# Minibinder variants against a GlxA family regulator

The binder covers a mostly helical surface on a GlxA family transcriptional regulator with an amidase domain, from Pseudomonadota. This surface runs from the start of the target chain, across a patch of aromatic and aliphatic side chains, to a charged, polar rim. The sequence shown may be a single domain of the protein.

Target sequence: MSRRTFTRHFQKATGMTVVAWLVSERLRQGRELLETTSLSVEAIAERIGFHTATSFRQHFKQHHRVSPRDWRKTFGETA

Starting minibinder, 74 residues: SRRLRALLQTLKDFLQFGEDNAGNPEDRELGITVLRFFARFLKRLLAASAEGRKMLKEKDRAERKARAFIRRYQ

Computed backbone of the complex, before any changes:
């Protein structure tokens, strides 16, 4: 199947472009790691495939309205 | 369940896209990346409901094929 046909089907099934969806999924995995581990923000960014921790922080704040550190403070296991 | 079935078909479509375009490094890497993330995403959604859990065997079969594809090109 062509890239064009695939991206059309993906958008129909998910309501999102492939690129936007990948970003949201990486951020979701990052959120789970913030909640369930003590990994540094830098280690989380690397593990989930963000180029830099700075990019991870920016996208995370755009999506969740708070920083990764503040998310962990609020929703993580006992800090 | 029609939504969950469509998402399972999307996993299969990702595998087909990756296989059809494996000769192009950029498309191959996109296919590999999307397969990895989408398989985990779908497992989480299917596990969240009794109806979704009935689809896990079919998802696991498709995921095994996806892992074979990824291993061939890594």
């Amino acid at each position: 199947m062509s890239r064009r046909t695939f991206t059309r089907h993906f958008q129909k099934a998910t309501g999102m472009t492939v690129v936007a969806w990948l970003v949201s999924e990486r951020l979701r995995q990052g959120r789970e790691l913030l909640e369930t581990t003590s990994l540094s923000v830098e280690a989380i960014a690397e593990r989930i495939g963000f180029h830099t921790a700075t990019s991870f922080r920016q996208h995370f704040k755009q999506h969740h309205r708070v920083s990764p550190r503040d998310w962990r403070k609020t929703f993580g296991e006992t800090a | 369940s029609r939504r969950l079935r469509a998402l399972l078909q999307t996993l299969k479509d990702f595998l087909q896209f990756g296989e059809d375009n494996a000769g192009n490094p950029e498309d191959r890497e996109l296919g590999i990346t999307v397969l990895r993330f989408f398989a985990r995403f779908l497992k989480r959604l299917l596990a969240a409901s009794a109806e979704g859990r009935k689809m896990l065997k079919e998802k696991d079969r498709a995921e095994r094929k996806a892992r074979a594809f990824i291993r061939r090109y890594q």

The binder's first helix lies along target Met1, Ser2, Arg3, Phe6, Phe10, Ala13 and Thr14. Its second helix also reaches target Arg3 and Phe10, and covers Trp21, Leu22, Glu25, Arg26, Arg28 and Gln29. All structures and changes in binding here are predictions, not measurements. Each design is made from the running best, initially the starting binder.

## Design 1: p.Phe17Gln and p.Phe41Tyr

Binder Phe17, in the first helix, rests against target Ser2, Arg3 and Phe6, while binder Phe41, in the second, meets target Trp21 and Glu25. Benchmarked against the running best, the variant with glutamine and tyrosine here ranks far lower for predicted binding and is dropped. No reliable pose emerges. Losing the ring beside target Phe6 may be costly, but the two mutations cannot be separated.

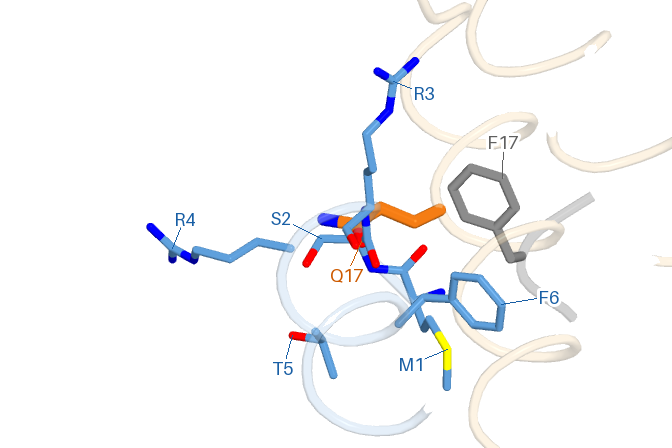
Close-up of p.Phe17Gln laid onto the earlier pose, with the old side chain gray, the new one orange and target Met1 through Phe6 blue. Only one of the repeated predictions is pictured each time, with dashes for its possible hydrogen bonds; the text counts only contacts that most of the models share.

## Design 2: p.Asp27Glu

Binder Asp27, early in the second helix, forms a salt bridge with target Arg3. Binding is computed for p.Asp27Glu, which neither helps nor hurts appreciably, so aspartate stays. Glutamate keeps the bridge and also leans against the arginine, suggesting that the pairing tolerates extra length.

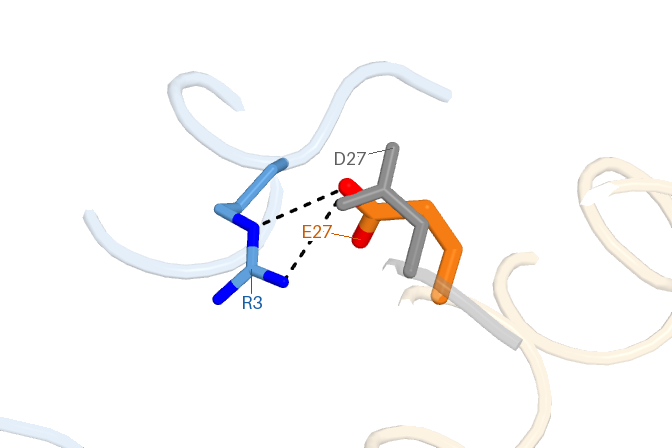
The p.Asp27Glu site with target Arg3.

## Design 3: p.Phe37Glu and p.Phe41Trp

On the second helix, binder Phe37 contacts target Trp21, Leu22, Arg26 and Gln29, and binder Phe41 contacts target Trp21 and Glu25. In models of the complex, the double mutant binds about as favorably as the running best and is not retained. Glu37 still touches target Trp21 and Leu22 and hydrogen-bonds to Gln29, while binder Trp41 keeps the old partners. Gains and losses may cancel.

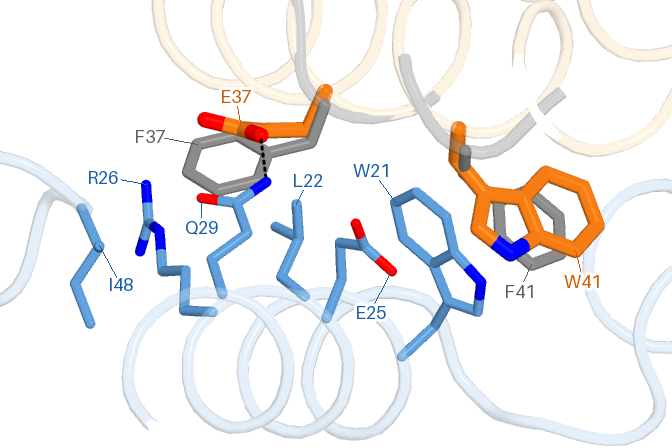
Mutations p.Phe37Glu and p.Phe41Trp near target Trp21, Leu22, Glu25 and Gln29.

## Design 4: p.Asp27Asn

Asparagine keeps the size of binder Asp27 but lacks the charge that pairs with target Arg3. When introduced into this binder, p.Asp27Asn is predicted to impair binding severely, and it is discarded. The binder cannot be placed with confidence. Since glutamate is tolerated, negative charge is probably what matters here.

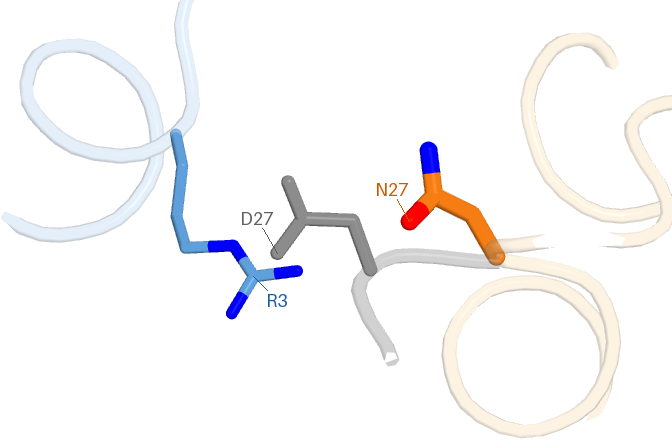
The p.Asp27Asn site beside target Arg3.

## Design 5: p.Gly31Ala and p.Phe37Met

Binder Gly31, in the second helix, has no consistent target contact, whereas Phe37 lies against target Trp21, Leu22, Arg26 and Gln29. In the predictions, this mutant looks like a large improvement, and both mutations enter the running best.

Met37 trades target Gln29 for Glu25, and binder Ala31 still has no steady partner. Binder Thr33 and Phe41 lose touch with target Leu22 and Glu25, respectively. Alanine may stabilize the helix and flexible methionine may fit better, but neither is tested alone.

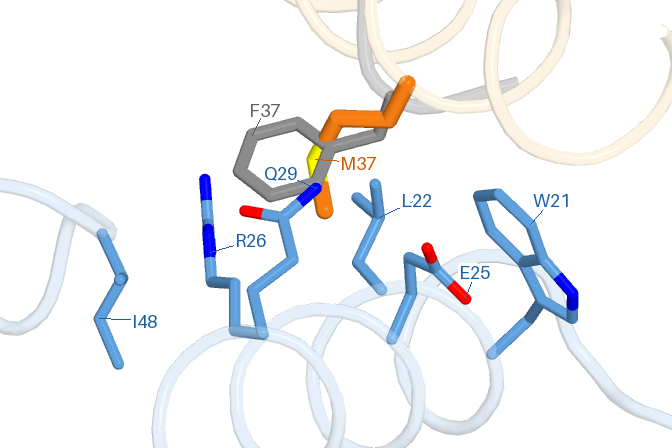
Mutation p.Phe37Met among target Trp21, Leu22, Glu25, Arg26 and Gln29.

## Design 6: p.Met37Trp

Binder Met37 touches target Trp21, Leu22, Glu25 and Arg26. With tryptophan in its place, predicted binding is stronger than for the running best, and the mutation is carried forward. Trp37 keeps those partners and adds target Gln29 and Ile48, while binder Thr33 and Phe41 regain their lost contacts. The broad indole probably fills this site more completely.

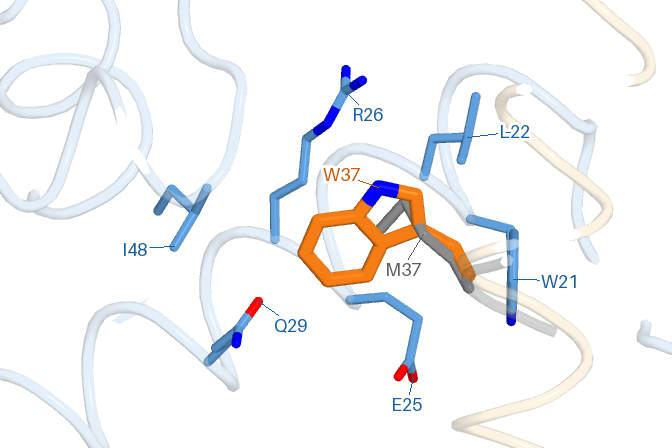
Mutation p.Met37Trp with target Trp21, Leu22, Glu25, Arg26, Gln29 and Ile48.

## Design 7: p.Asn21Asp and p.Arg40Met

Binder Asn21, late in the first helix, hydrogen-bonds to the backbone of target Met1. Binder Arg40, in the second, only grazes target Gln29. Compared with the running best, the double mutant ranks far lower for computed binding and is set aside. Its pose is uncertain. Aspartate lacks asparagine's hydrogen-bond donor, which could matter, although p.Arg40Met may contribute too.

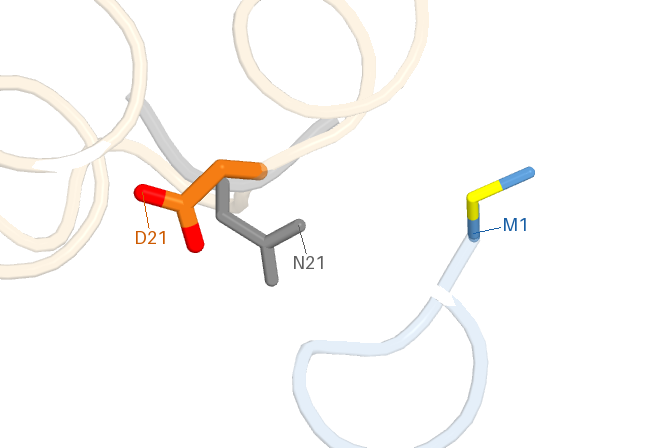
The p.Asn21Asp site next to target Met1.

## Design 8: p.Thr10Tyr and p.Asn21Ile

Binder Thr10, in the first helix, sits against target Phe6 and Phe10, and binder Asn21 bonds to the target Met1 backbone. Binding is modelled for the pair of mutations, which hurts it greatly, so neither is kept. There is no dependable pose to inspect. Tyrosine may crowd the target's rings, and isoleucine's side chain cannot hydrogen-bond; either could be responsible.

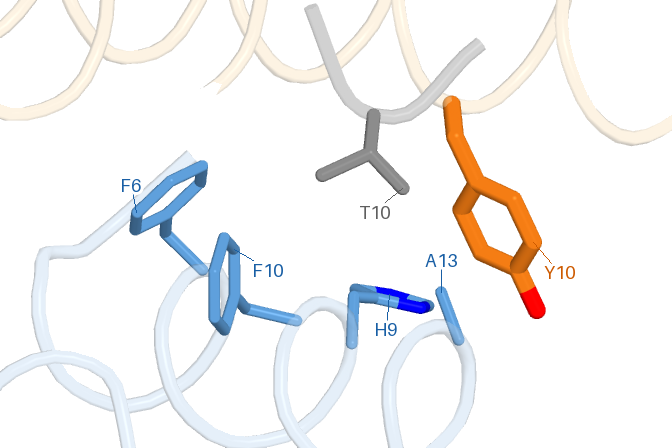
Mutation p.Thr10Tyr facing target Phe6, His9, Phe10 and Ala13.

## Design 9: p.Asp13Gly

Binder Asp13, midway along the first helix, contacts target Met1 and Phe6. In the simulated complex, the glycine variant binds about as favorably as the running best, which stays unchanged. Gly13 only brushes those residues, so the aspartate side chain seems to contribute little.

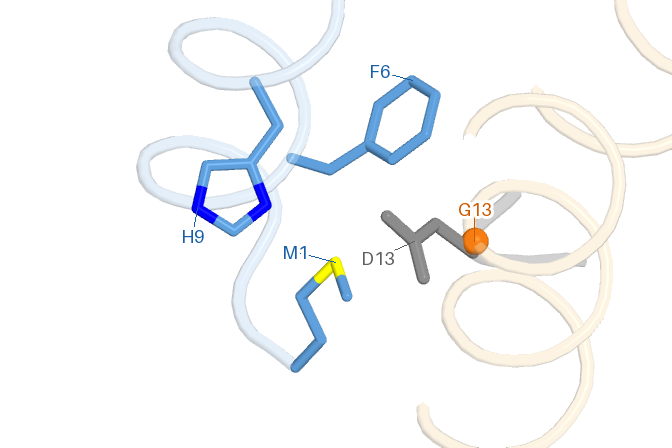
The p.Asp13Gly site with target Met1, Phe6 and His9.

## Design 10: p.Phe38Val

Binder Phe38, on the second helix, nestles against target Phe10 and Trp21. Introducing valine sharply impairs predicted binding, and phenylalanine stays. No trustworthy placement is found. A short, beta-branched side chain probably cannot span the two target rings, and it is also less suited to a helix.

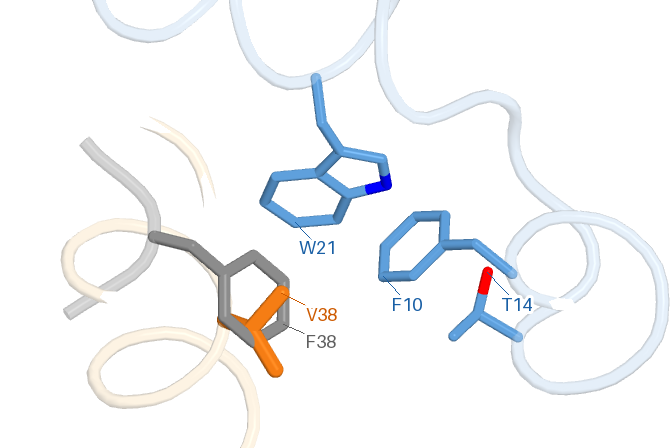
Mutation p.Phe38Val near target Phe10, Thr14 and Trp21.

## Design 11: p.Asn21Phe

An aromatic ring replaces the amide of binder Asn21, which hydrogen-bonds to the target Met1 backbone. The mutant looks like a large step backward in predicted binding and is dropped. Phe21 lies against target Met1 and Ser2 without the hydrogen bond. Nonpolar contact apparently cannot replace that bond, a reading consistent with the aspartate and isoleucine designs.

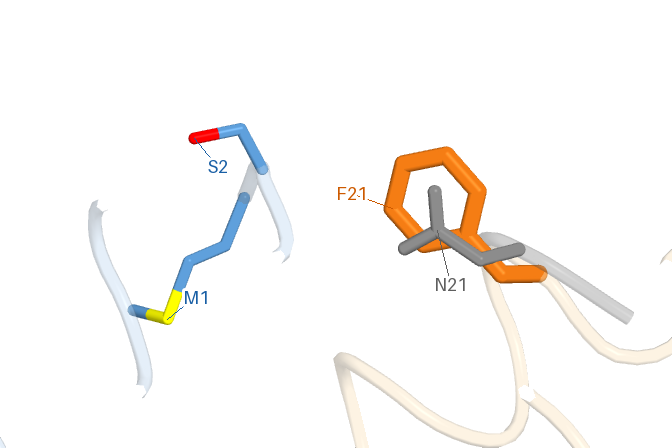
The p.Asn21Phe site beside target Met1 and Ser2.

## Design 12: p.Thr33Asn and p.Phe38Ile

In the second helix, binder Thr33 touches target Leu22, and binder Phe38 touches target Phe10 and Trp21. With asparagine and isoleucine in place, binding is expected to be far weaker than for the running best, and neither is retained. The model settles on no convincing pose. Isoleucine may share valine's drawbacks at position 38, though the effect of p.Thr33Asn is not isolated.

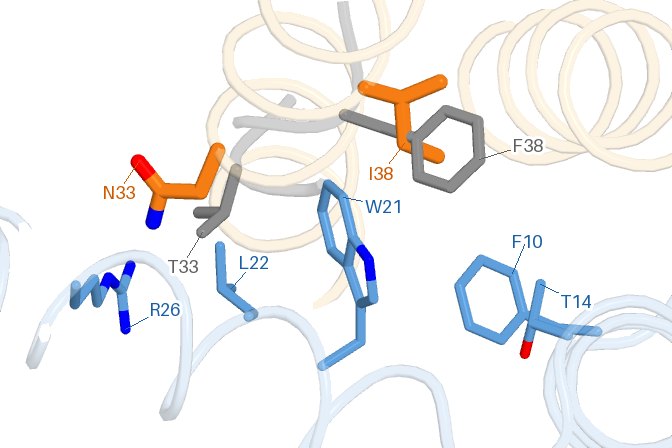
Mutations p.Phe38Ile and p.Thr33Asn with target Phe10, Trp21, Leu22 and Arg26.

## Design 13: p.Leu7Tyr and p.Trp37Tyr

Binder Leu7, in the first helix, rests on target Ala13, while binder Trp37 spans target Trp21, Leu22, Glu25, Arg26, Gln29 and Ile48. Set against the running best, the double tyrosine variant ranks far lower for predicted binding and is discarded.

Tyr7 shifts to target Thr14. Binder Tyr37 loses target Gln29 and exchanges packing against Ile48 for a hydrogen bond to its backbone, and binder Asp13 loses target Phe6. A displaced first helix or poorer filling at position 37 could each explain the decline.

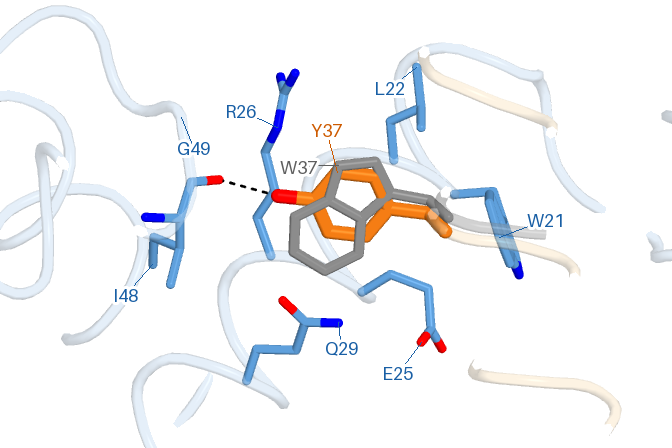
Mutation p.Trp37Tyr among target Trp21, Leu22, Glu25, Arg26, Gln29 and Ile48.

## Design 14: p.Phe14Ala

In the running best, binder Phe14 of the first helix contacts target Phe6. Binding is computed for p.Phe14Ala, which helps it, and this design becomes the running best. Ala14 still touches target Phe6. Binder Phe38 gains target Thr14, while binder Val34 loses target Leu22. Removing the bulky ring may let the helices settle more comfortably onto the target.

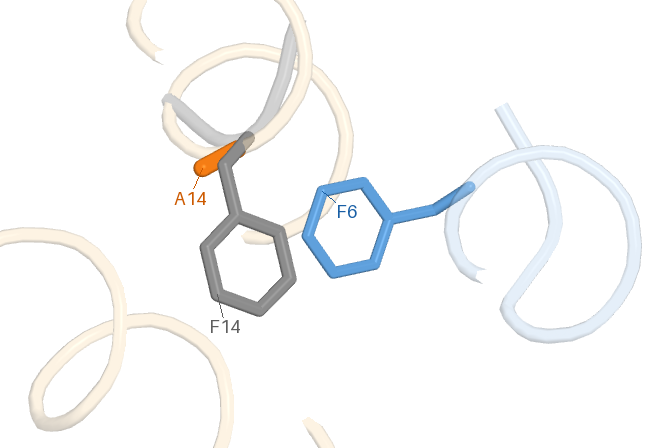
The p.Phe14Ala site facing target Phe6.

## Design 15: p.Phe38Met

Binder Phe38 now meets target Phe10, Thr14 and Trp21. In simulations of the complex, the methionine variant binds roughly as favorably as the running best, so phenylalanine remains. Met38 keeps target Phe10 and Trp21 but not Thr14. Binder Val34 picks up target Phe6, and binder Leu7 releases target Ala13. Long, unbranched methionine probably supplies reach that valine and isoleucine lack.

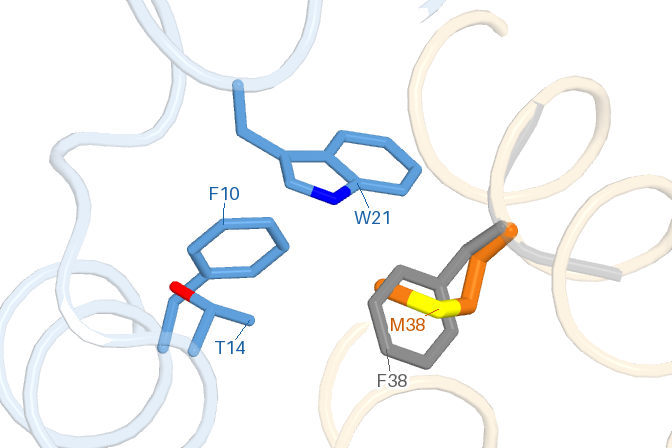
Mutation p.Phe38Met with target Phe10, Thr14 and Trp21.

## Design 16: p.Asp13Pro

Binder Asp13 lies against target Met1 and Phe6. When introduced here, proline is predicted to impair binding greatly, and it is not kept. The bound arrangement is unresolved. Because glycine is tolerated, the likely cause is proline's distortion of the helix rather than the loss of aspartate.

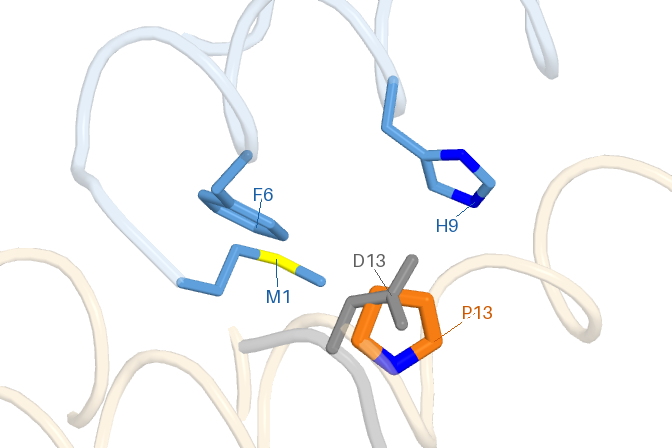
The p.Asp13Pro site near target Met1, Phe6 and His9.

## Design 17: p.Phe17Met

Binder Phe17 covers target Ser2, Arg3 and Phe6. For predicted binding, the methionine mutant looks like a wash, and the running best stands. Met17 keeps target Arg3 and Phe6 but loses Ser2. Binder Asp27 and Leu30 gain packing against target Arg3, as does binder Val34 against target Phe6, which may compensate.

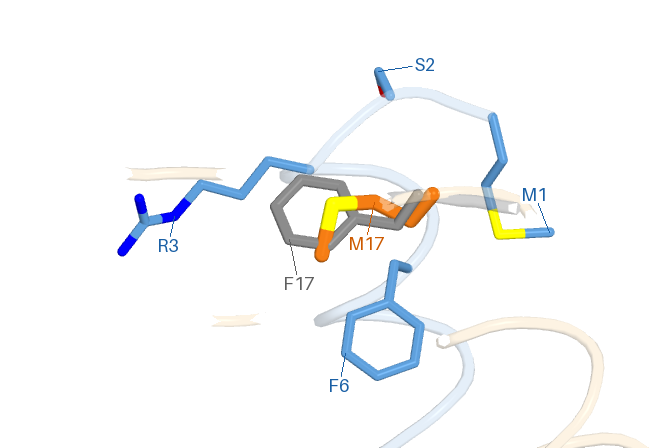
Mutation p.Phe17Met beside target Met1, Ser2, Arg3 and Phe6.

## Design 18: p.Thr33Tyr

Binder Thr33 leans on target Leu22. With tyrosine in place, modelled binding is weaker than for the running best, so threonine stays. Tyr33 keeps target Leu22 and adds both packing and a hydrogen bond with target Arg26. These contacts do not explain the decline.

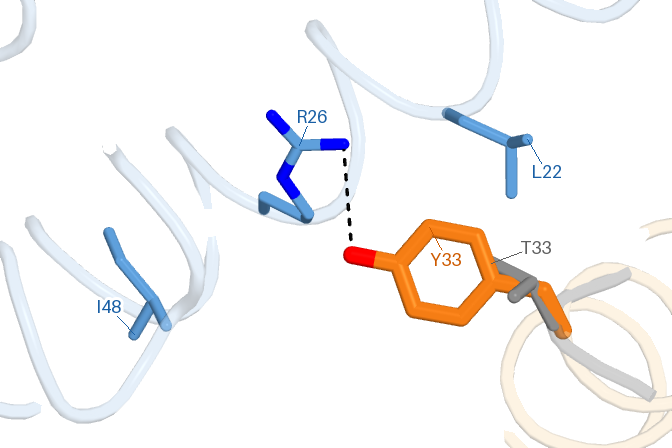
The p.Thr33Tyr site with target Leu22, Arg26 and Ile48.

## The resulting binder

The overall best is design 14, which differs from the start by p.Phe14Ala, p.Gly31Ala and p.Phe37Trp. It ranks far above the starting binder for predicted binding, and its interface is modelled with confidence.

Final sequence: SRRLRALLQTLKDALQFGEDNAGNPEDRELAITVLRWFARFLKRLLAASAEGRKMLKEKDRAERKARAFIRRYQ

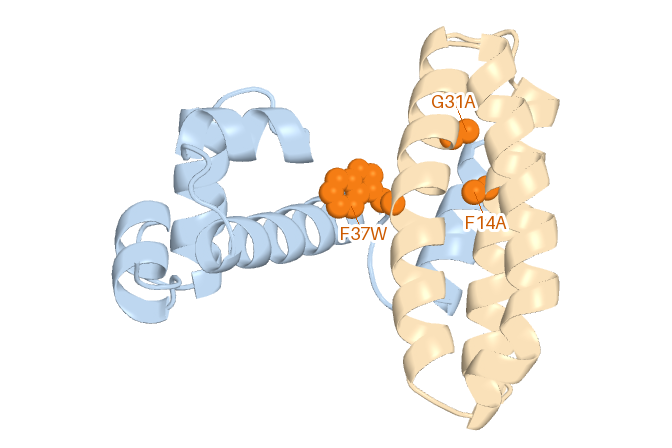
The whole final complex, with the target pale blue, the binder pale orange and the side chains that differ from the start as orange spheres.

## What this target wants from a binder

The predictions favor large hydrophobic side chains on the binder's second helix. Tryptophan is preferred at binder position 37, where it extends from target Trp21 and Leu22 to Gln29 and Ile48. Binder position 38 needs the reach of phenylalanine or methionine toward target Phe10 and Trp21. Nearby, binder Phe41 contacts target Trp21 and binder Arg44 pairs with target Glu25, though neither contribution is isolated.

At the start of the target chain, the models favor phenylalanine or methionine at binder position 17, asparagine at 21 for the target Met1 backbone, and an acid at binder position 27 for target Arg3. Alanine suits binder position 14 better than phenylalanine, while alanine at 31 is supported only as part of a pair.

The predictions argue against neutralizing binder position 27, giving up the hydrogen bond at 21, or placing beta-branched residues at 38, proline at 13 or tyrosine at 33. Added bulk and extra contacts do not by themselves improve predicted binding to this surface.